Client: Which surface of the target does this binder cover?

Consultant: A largely helical patch on a DUF3848 domain-containing protein from Bacillota, where nonpolar side chains lie among polar and charged ones. The binder, a 71-residue minibinder, meets it with two helices and a loop. All the structures and binding outcomes here are computed, not measured.

Client: The target sequence is: MAVDYNDLLYEKAQKEYDDLIAELKELPSEQVIERAYEKVIKENILCILEDSQRDQKEAKALYLEKYPLDRAYQDWLKSDVSETAMLRDSIDDTAKDVVKERREKQRESR

The starting binder is: SAAEDRRRYRALGAMNARRMQRYMDARDASAEEPLTPAERQATLDGVARVARRVLGVAVEFGLLSEDELNN

Predicted structure:
């Protein structure tokens, strides 16, 4: 019977998620809110891993990550923001303002 | 306070909505991959779901009651 790395990946990610939940249960309420978005996104990622069949090479690569659930979460965070982390918050605020200005100009030119 | 905590949890949903708005704007600006109406609706549904689920964390961990969220 061949190894299915999709199953191994899901089991590893499920354990990682369970550890997160256990950690959150021990934190004060002020710290749970700091982690609430992480919990929700990781839960969504876990559901995707459960429901999808991915190529064995890709599933194996993710399975071999020390923390595959957290790796996927961190990469998702990066997909929305510059990787220049030190100035990210300031640049993100500026970029949002510029996007709004361009959209308003687009509406005016229509 | 419960009102302050509700605002903090709502702010997380709003943050996610801004991230997804940037995604939708980038797709709309792309001549090669603009959003279809179905893809747009699925994205908006996902934004609403994340906002609800973030508020649900407060209930799941006993920080707010369902009545306090619905007030």
């Amino acid at each position: 019977m061949a190894v299915d790395y999709n199953d191994l990946l899901y089991e590893k990610a499920q354990k990682e998620y369970d550890d997160l939940i256990a950690e959150l249960k021990e934190l004060p309420s002020e710290q749970v809110i700091e982690r609430a978005y992480e919990k929700v996104i990781k839960e969504n990622i876990l559901c995707i891993l459960e429901d999808s069949q991915r190529d064995q090479k890709e599933a194996k690569a993710l399975y071999l990550e020390k923390y595959p659930l957290d790796r996927a979460y961190q990469d998702w965070l990066k997909s929305d923001v510059s990787e220049t982390a030190m100035l990210r918050d300031s640049i993100d605020d500026t970029a949002k303002d510029v996007v709004k200005e361009r959209r308003e100009k687009q509406r005016e030119s229509r | 306070s419960a009102a302050e905590d509700r605002r903090r949890y709502r702010a997380l949903g709003a943050m996610n909505a801004r991230r997804m708005q940037r995604y939708m704007d980038a797709r709309d600006a792309s001549a090669e991959e603009p959003l279809t109406p179905a893809e747009r609706q699925a994205t908006l549904d996902g934004v609403a779901r994340v906002a609800r689920r973030v508020l649900g964390v407060a209930v799941e961990f006993g920080l707010l009651s369902e009545d306090e969220l619905n007030n």

Does a mutant with Asn16 to His and Val54 to Leu retain, exceed or fall short of the starting binding?

Consultant: It is predicted to exceed it by far. His16 keeps the hydrogen bond and packing with target Tyr37 and also reaches target Trp76. The longer Leu54 touches target Ala36 as well as Val40. Fuller packing probably helps, though neither substitution can take the credit alone. Both enter the working design, the best so far.

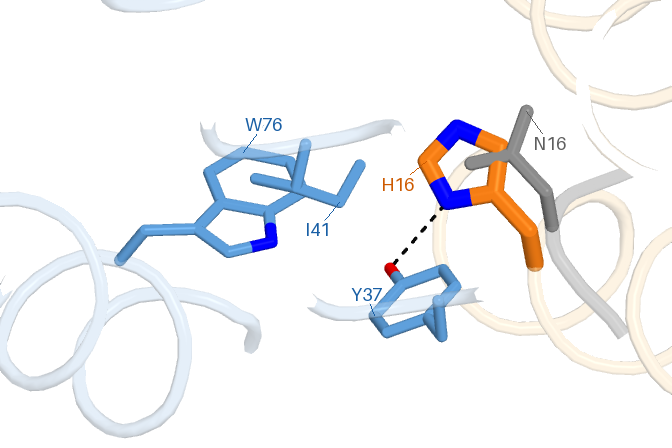
Asn16 to His, with the old side chain gray, the new one orange, and target Tyr37, Ile41 and Trp76 blue. Each close-up shows one of several predicted models, with close polar atoms joined by dashes; some don't hold up in repeat predictions, and the text doesn't count them.

Client: Weaker or stronger: the binder with His16 to Trp?

Consultant: Much weaker, by prediction. Histidine fits against target Tyr37 and Trp76, whereas this mutant has no reliable placement on the target. The larger double ring may be too bulky for that space. His16 stays.

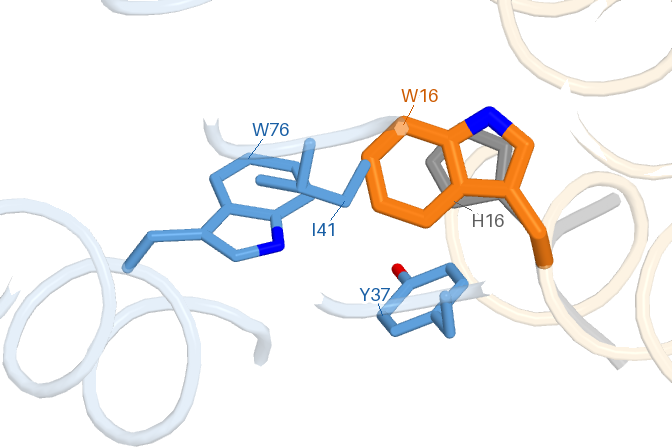
His16 to Trp, laid onto the working design's pose, with target Tyr37, Ile41 and Trp76.

Client: Any binding penalty from Arg53 to Gln?

Consultant: None; it's a predicted bonus. The side chain still rests on target Val40, but trades a salt bridge with target Glu43 for a hydrogen bond to target Asn44, which may suit this spot better. Elsewhere, binder Tyr9 and Leu12 gain contacts with target Ile33, and the binder's Phe61 backbone bonds to target Ser29, while binder Leu63 leaves target Val32. Gln53 is carried forward.

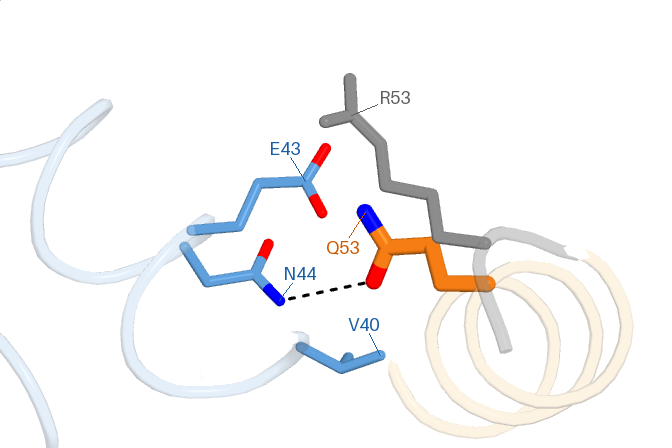
Arg53 to Gln, with target Val40, Glu43 and Asn44.

Client: Is the Tyr9 to Leu mutant a stronger binder than the working design?

Consultant: Yes, it is modelled as stronger. Leucine keeps the packing on target Ile33, giving up tyrosine's hydrogen bond to that residue's backbone and its contact with target Ala36. Among several contacts gained and lost nearby, binder Asp5, Met20 and Leu63 now touch target Ile33, Trp76 and Val32, respectively. A smaller nonpolar side chain may let the helices settle better. Leu9 joins the working design.

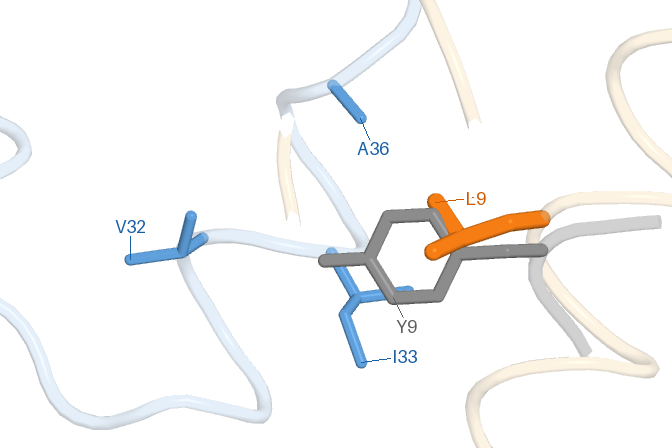
Tyr9 to Leu, with target Val32, Ile33 and Ala36.

Client: Does Gln53 to Asn make this a better binder?

Consultant: No, a worse one in the prediction. Contact with target Val40 remains, but both this residue and binder Arg49 lose their hydrogen bonds to target Asn44. Asparagine carries the same amide on a chain one carbon shorter, so reach is the likely problem. Gln53 stays.

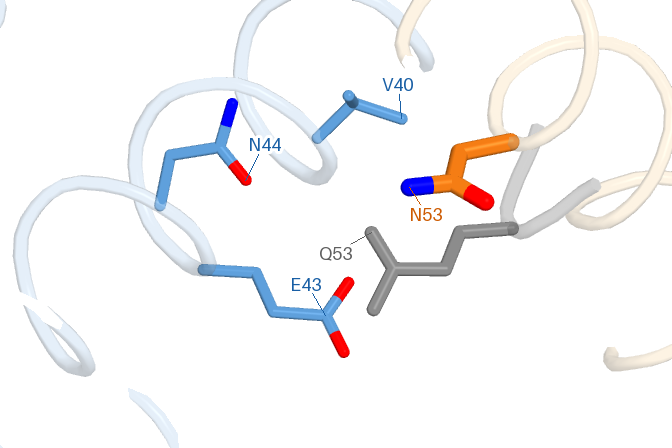
Gln53 to Asn, with target Val40, Glu43 and Asn44.

Client: Does Leu12 to Ile retain, exceed or fall short of the working design's binding?

Consultant: It retains it, as computed. Leucine only grazes target Ile33, Ala36 and Tyr37. Isoleucine sits against Tyr37, but binder Leu54 loses contact with that ring, and binder Arg49 loses its bond to target Asn44. The changes may cancel, and Leu12 is kept.

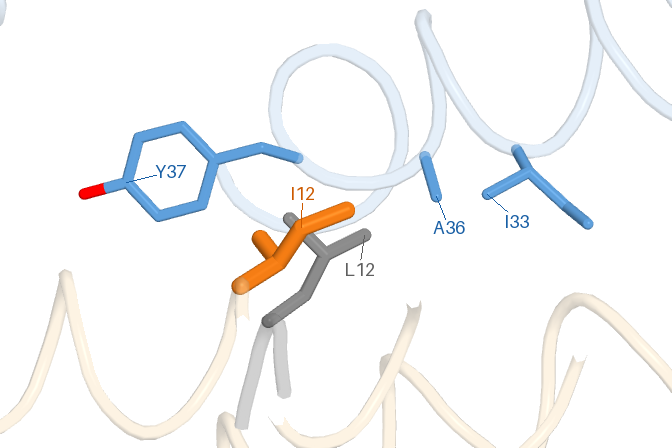
Leu12 to Ile, with target Ile33, Ala36 and Tyr37.

Client: Weaker or stronger with Arg8 to Lys?

Consultant: Neither, by prediction. Lysine still lies against target Ile33 but lacks arginine's salt bridge to target Glu30, which suggests that this charge pair adds little. The working design keeps Arg8.

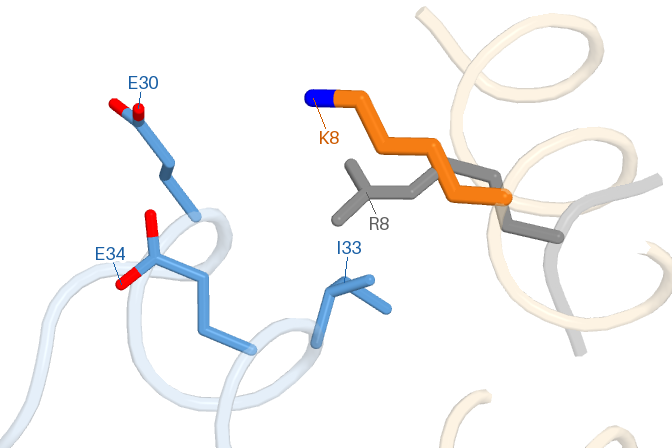
Arg8 to Lys, with target Glu30, Ile33 and Glu34.

Client: Any binding penalty from Leu54 to Pro?

Consultant: Yes, a large predicted penalty. Leucine spans target Ala36, Tyr37 and Val40, and with proline no dependable bound arrangement emerges. Proline lacks the backbone hydrogen that a helix uses for bonding, so it probably distorts the binder's second helix as well as removing packing. Leu54 stays.

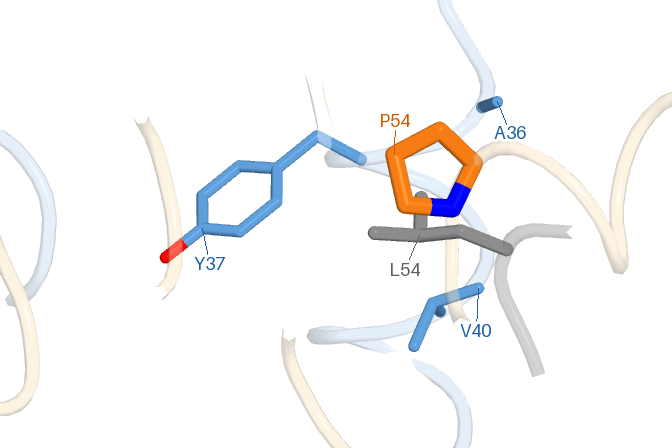
Leu54 to Pro, laid onto the working design's pose, with target Ala36, Tyr37 and Val40.

Client: Is the mutant with Asp5 to Met and His16 to Leu a stronger binder than the working design?

Consultant: No, it is expected to be far weaker. Position 5 leaves target Ile33 and merely brushes target Ser29. Leu16 touches target Ser82 instead of Tyr37 and Trp76, and cannot make histidine's hydrogen bond. Binder Arg19 and Met20 also lose their respective contacts with target Ser79 and Trp76. Losing histidine is a plausible cause, but the two substitutions aren't separated. Neither is kept.

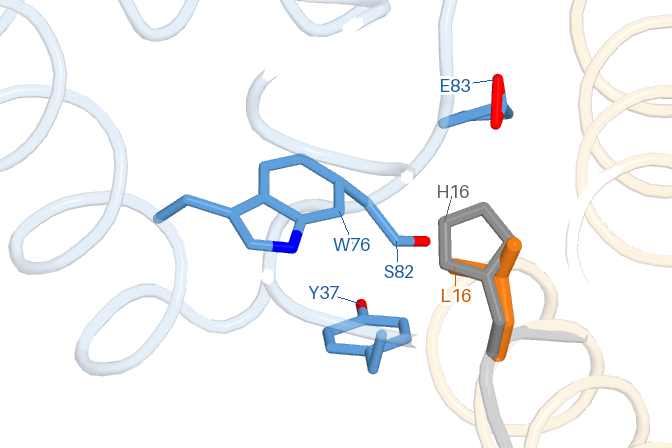
His16 to Leu, with the old binder laid onto the new pose beside target Tyr37, Trp76, Ser82 and Glu83.

Client: Do Arg8 to Glu and Leu63 to Glu together make a better binder?

Consultant: No, a worse one, as modelled. Glu8 keeps contact with target Ile33 but loses the salt bridge to target Glu30. In the binder's loop, Glu63 gains a hydrogen bond to target Ser29 while giving up target Val32 and Ile33. Lost nonpolar packing or added negative charge near an acidic residue could be responsible. Both are set aside.

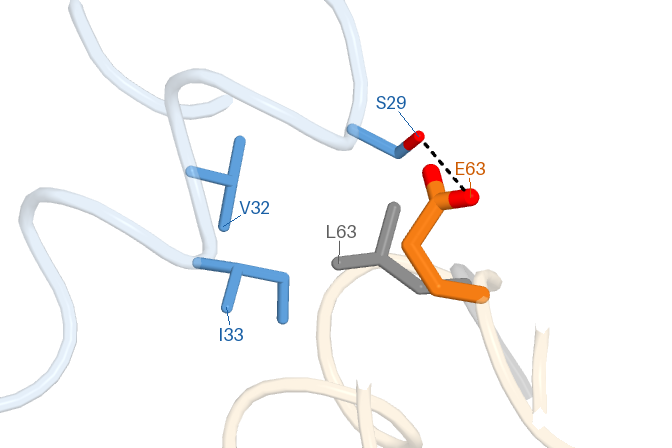
Leu63 to Glu, with target Ser29, Val32 and Ile33.

Client: Does Leu54 to Lys retain, exceed or fall short of the working design's binding?

Consultant: It falls far short in the prediction, leaving no trustworthy pose to inspect. Lysine would bring a charge to where leucine covers target Ala36, Tyr37 and Val40, and burying it without a partner is probably costly. Leu54 remains.

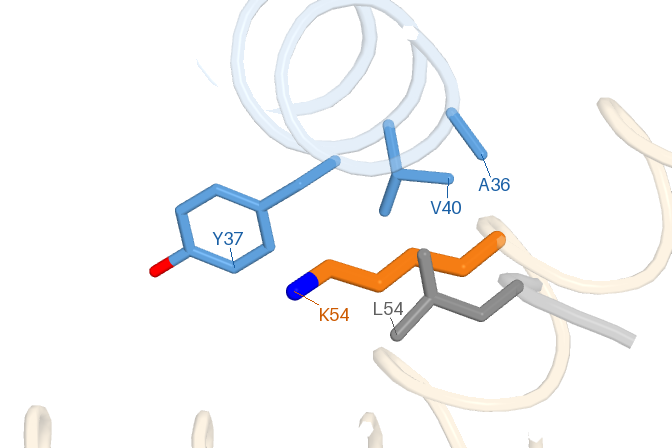
Leu54 to Lys, laid onto the working design's pose, with target Ala36, Tyr37 and Val40.

Client: Weaker or stronger: Phe61 to Asn combined with Leu63 to Tyr?

Consultant: Much weaker, as computed. Phenylalanine nestles among target Ile21, Leu24, Lys25 and Val32, while the small, polar asparagine hardly reaches Val32. Tyr63 keeps target Ser29 and Ile33, adding a hydrogen bond to the serine, but loses Val32. A new salt bridge from binder Arg8 to target Glu34 doesn't compensate. Vacating the phenylalanine's site likely hurts, though Tyr63 may contribute. Neither is adopted.

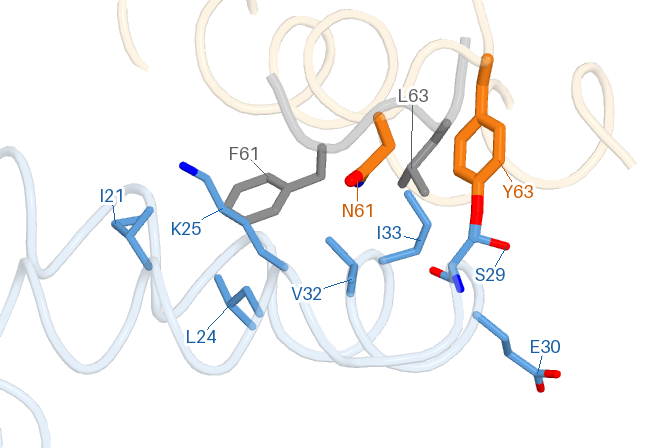
Phe61 to Asn and Leu63 to Tyr, with target Ile21, Leu24, Lys25, Ser29, Glu30, Val32 and Ile33.

Client: Any binding penalty from Leu9 to Val?

Consultant: Yes, a penalty is predicted. Both side chains touch target Ile33. Elsewhere, binder Phe61 loses target Ile21 and binder Arg49 loses target Asn44, while binder Val57 gains target Lys39. Valine is shorter and less suited to helices, so it may seat the binder differently. Leu9 stays.

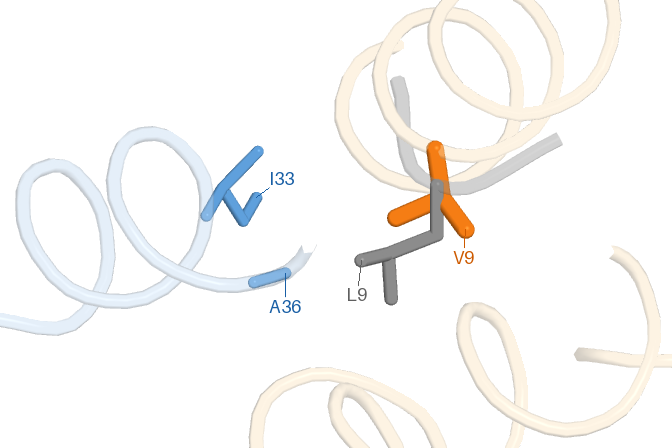
Leu9 to Val, with target Ile33 and Ala36.

Client: Is the mutant with Leu9 to Trp and His16 to Tyr a stronger binder than the working design?

Consultant: No, far weaker by prediction. Trp9 extends beyond target Ile33 to Val32 and Ala36 and hydrogen bonds to target Ser29. Tyr16, however, loses histidine's hydrogen bond and packing, and only skims target Tyr37. The binder shifts, taking its Met15 off that ring and bringing its Glu60 near the like charge of target Glu43. Extra bulk at either position could drive the shift. Neither substitution is kept.

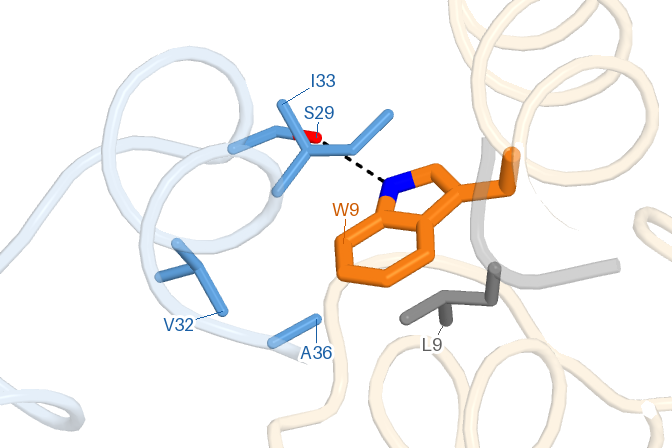
Leu9 to Trp, with target Ser29, Val32, Ile33 and Ala36.

Client: Does Leu9 to Arg make this a better binder?

Consultant: No, it is modelled as a much worse one. Arginine still touches target Ile33, but binder Arg19 loses its bond to target Ser79 and binder Leu54 loses target Tyr37. Those changes hardly explain so large a drop; a charge may be poorly tolerated beside this nonpolar patch. Leu9 remains.

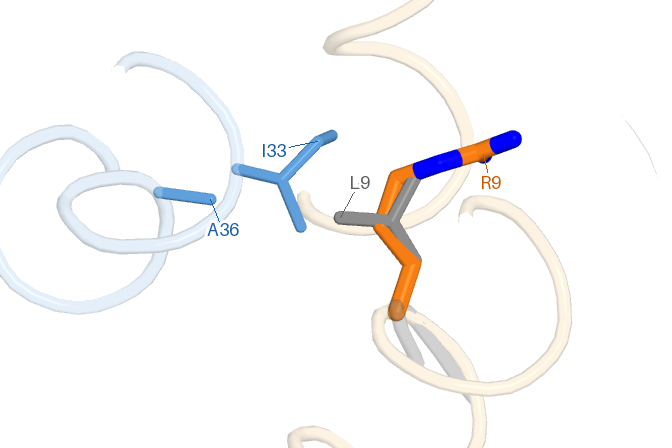
Leu9 to Arg, with target Ile33 and Ala36.

Client: Does Arg8 to Gln retain, exceed or fall short of the working design's binding?

Consultant: It is expected to retain it. Like lysine, glutamine keeps the contact with target Ile33 without the salt bridge to target Glu30, so even the positive charge seems dispensable. With nothing gained, Arg8 stays.

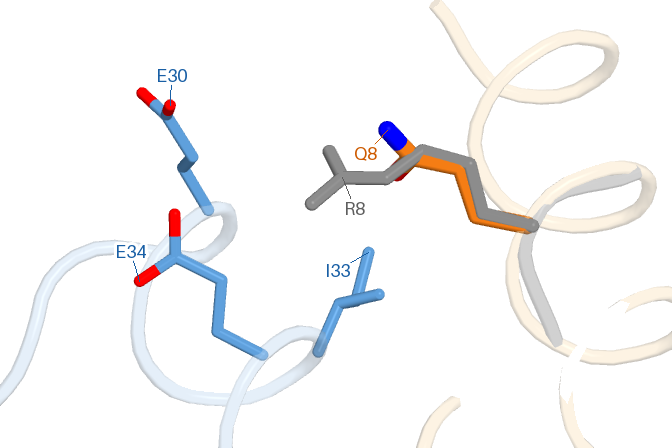
Arg8 to Gln, with target Glu30, Ile33 and Glu34.

Client: Weaker or stronger with Asp5 to Pro and Leu12 to Phe?

Consultant: Neither, as computed. Pro5 touches target Ile33 as aspartate does, and Phe12 leans on it where leucine only grazes it. Binder Arg8 gains a salt bridge to target Glu34, while binder Arg19 loses its bond to target Ser79. Proline may be tolerated so near the start of a helix, though the two effects could also offset each other. Neither is carried forward.

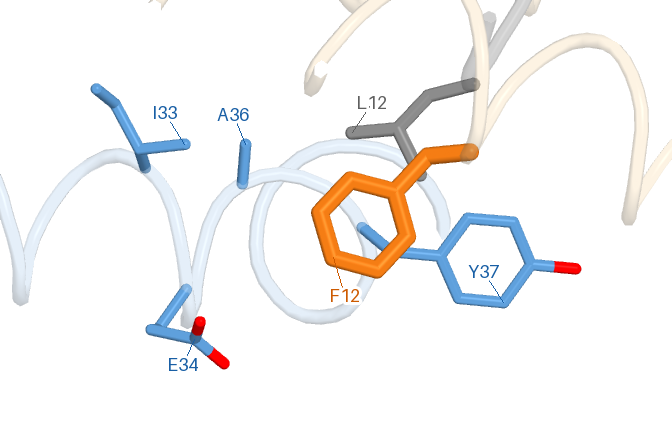
Leu12 to Phe, with target Ile33, Glu34, Ala36 and Tyr37.

Client: Which design comes out best overall?

Consultant: The one combining Tyr9 to Leu, Asn16 to His, Arg53 to Gln and Val54 to Leu. It is predicted to bind far better than the start, with a confidently modelled interface. Its sequence is: SAAEDRRRLRALGAMHARRMQRYMDARDASAEEPLTPAERQATLDGVARVARQLLGVAVEFGLLSEDELNN

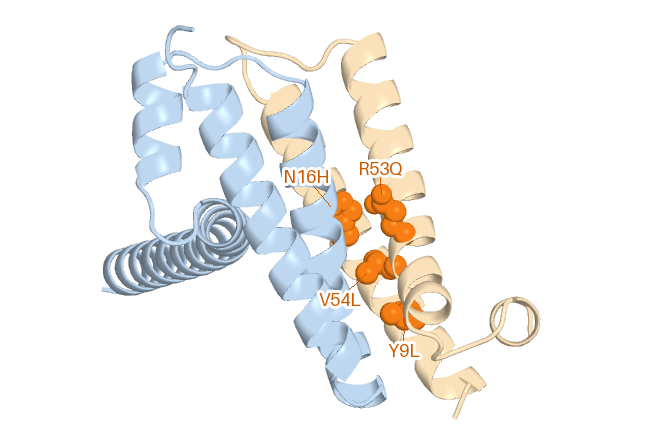
The whole final complex, with the target pale blue, the binder pale orange and the side chains that differ from the start as orange spheres.

Client: So what does this target want from a binder?

Consultant: The predictions favor well-sized nonpolar side chains across the patch: binder Leu9 on target Ile33, and binder Leu54 over target Ala36, Tyr37 and Val40. They also appear to favor binder Phe61 and Leu63 around target Val32, though that evidence comes from paired substitutions.

Among polar residues, they favor histidine at binder position 16, which hydrogen bonds to target Tyr37 and touches Trp76, and glutamine at 53, long enough to reach target Asn44. Binder Arg19 and Arg22 pair with target Asp80, and binder Glu60 with target Lys39, but no mutant tests those positions. Binder positions 5, 8 and 12 look more forgiving.

The predictions argue against proline or lysine at 54, tryptophan at 16, arginine or valine at 9, and a shorter amide at 53. Here, fit seems to matter more than an extra salt bridge.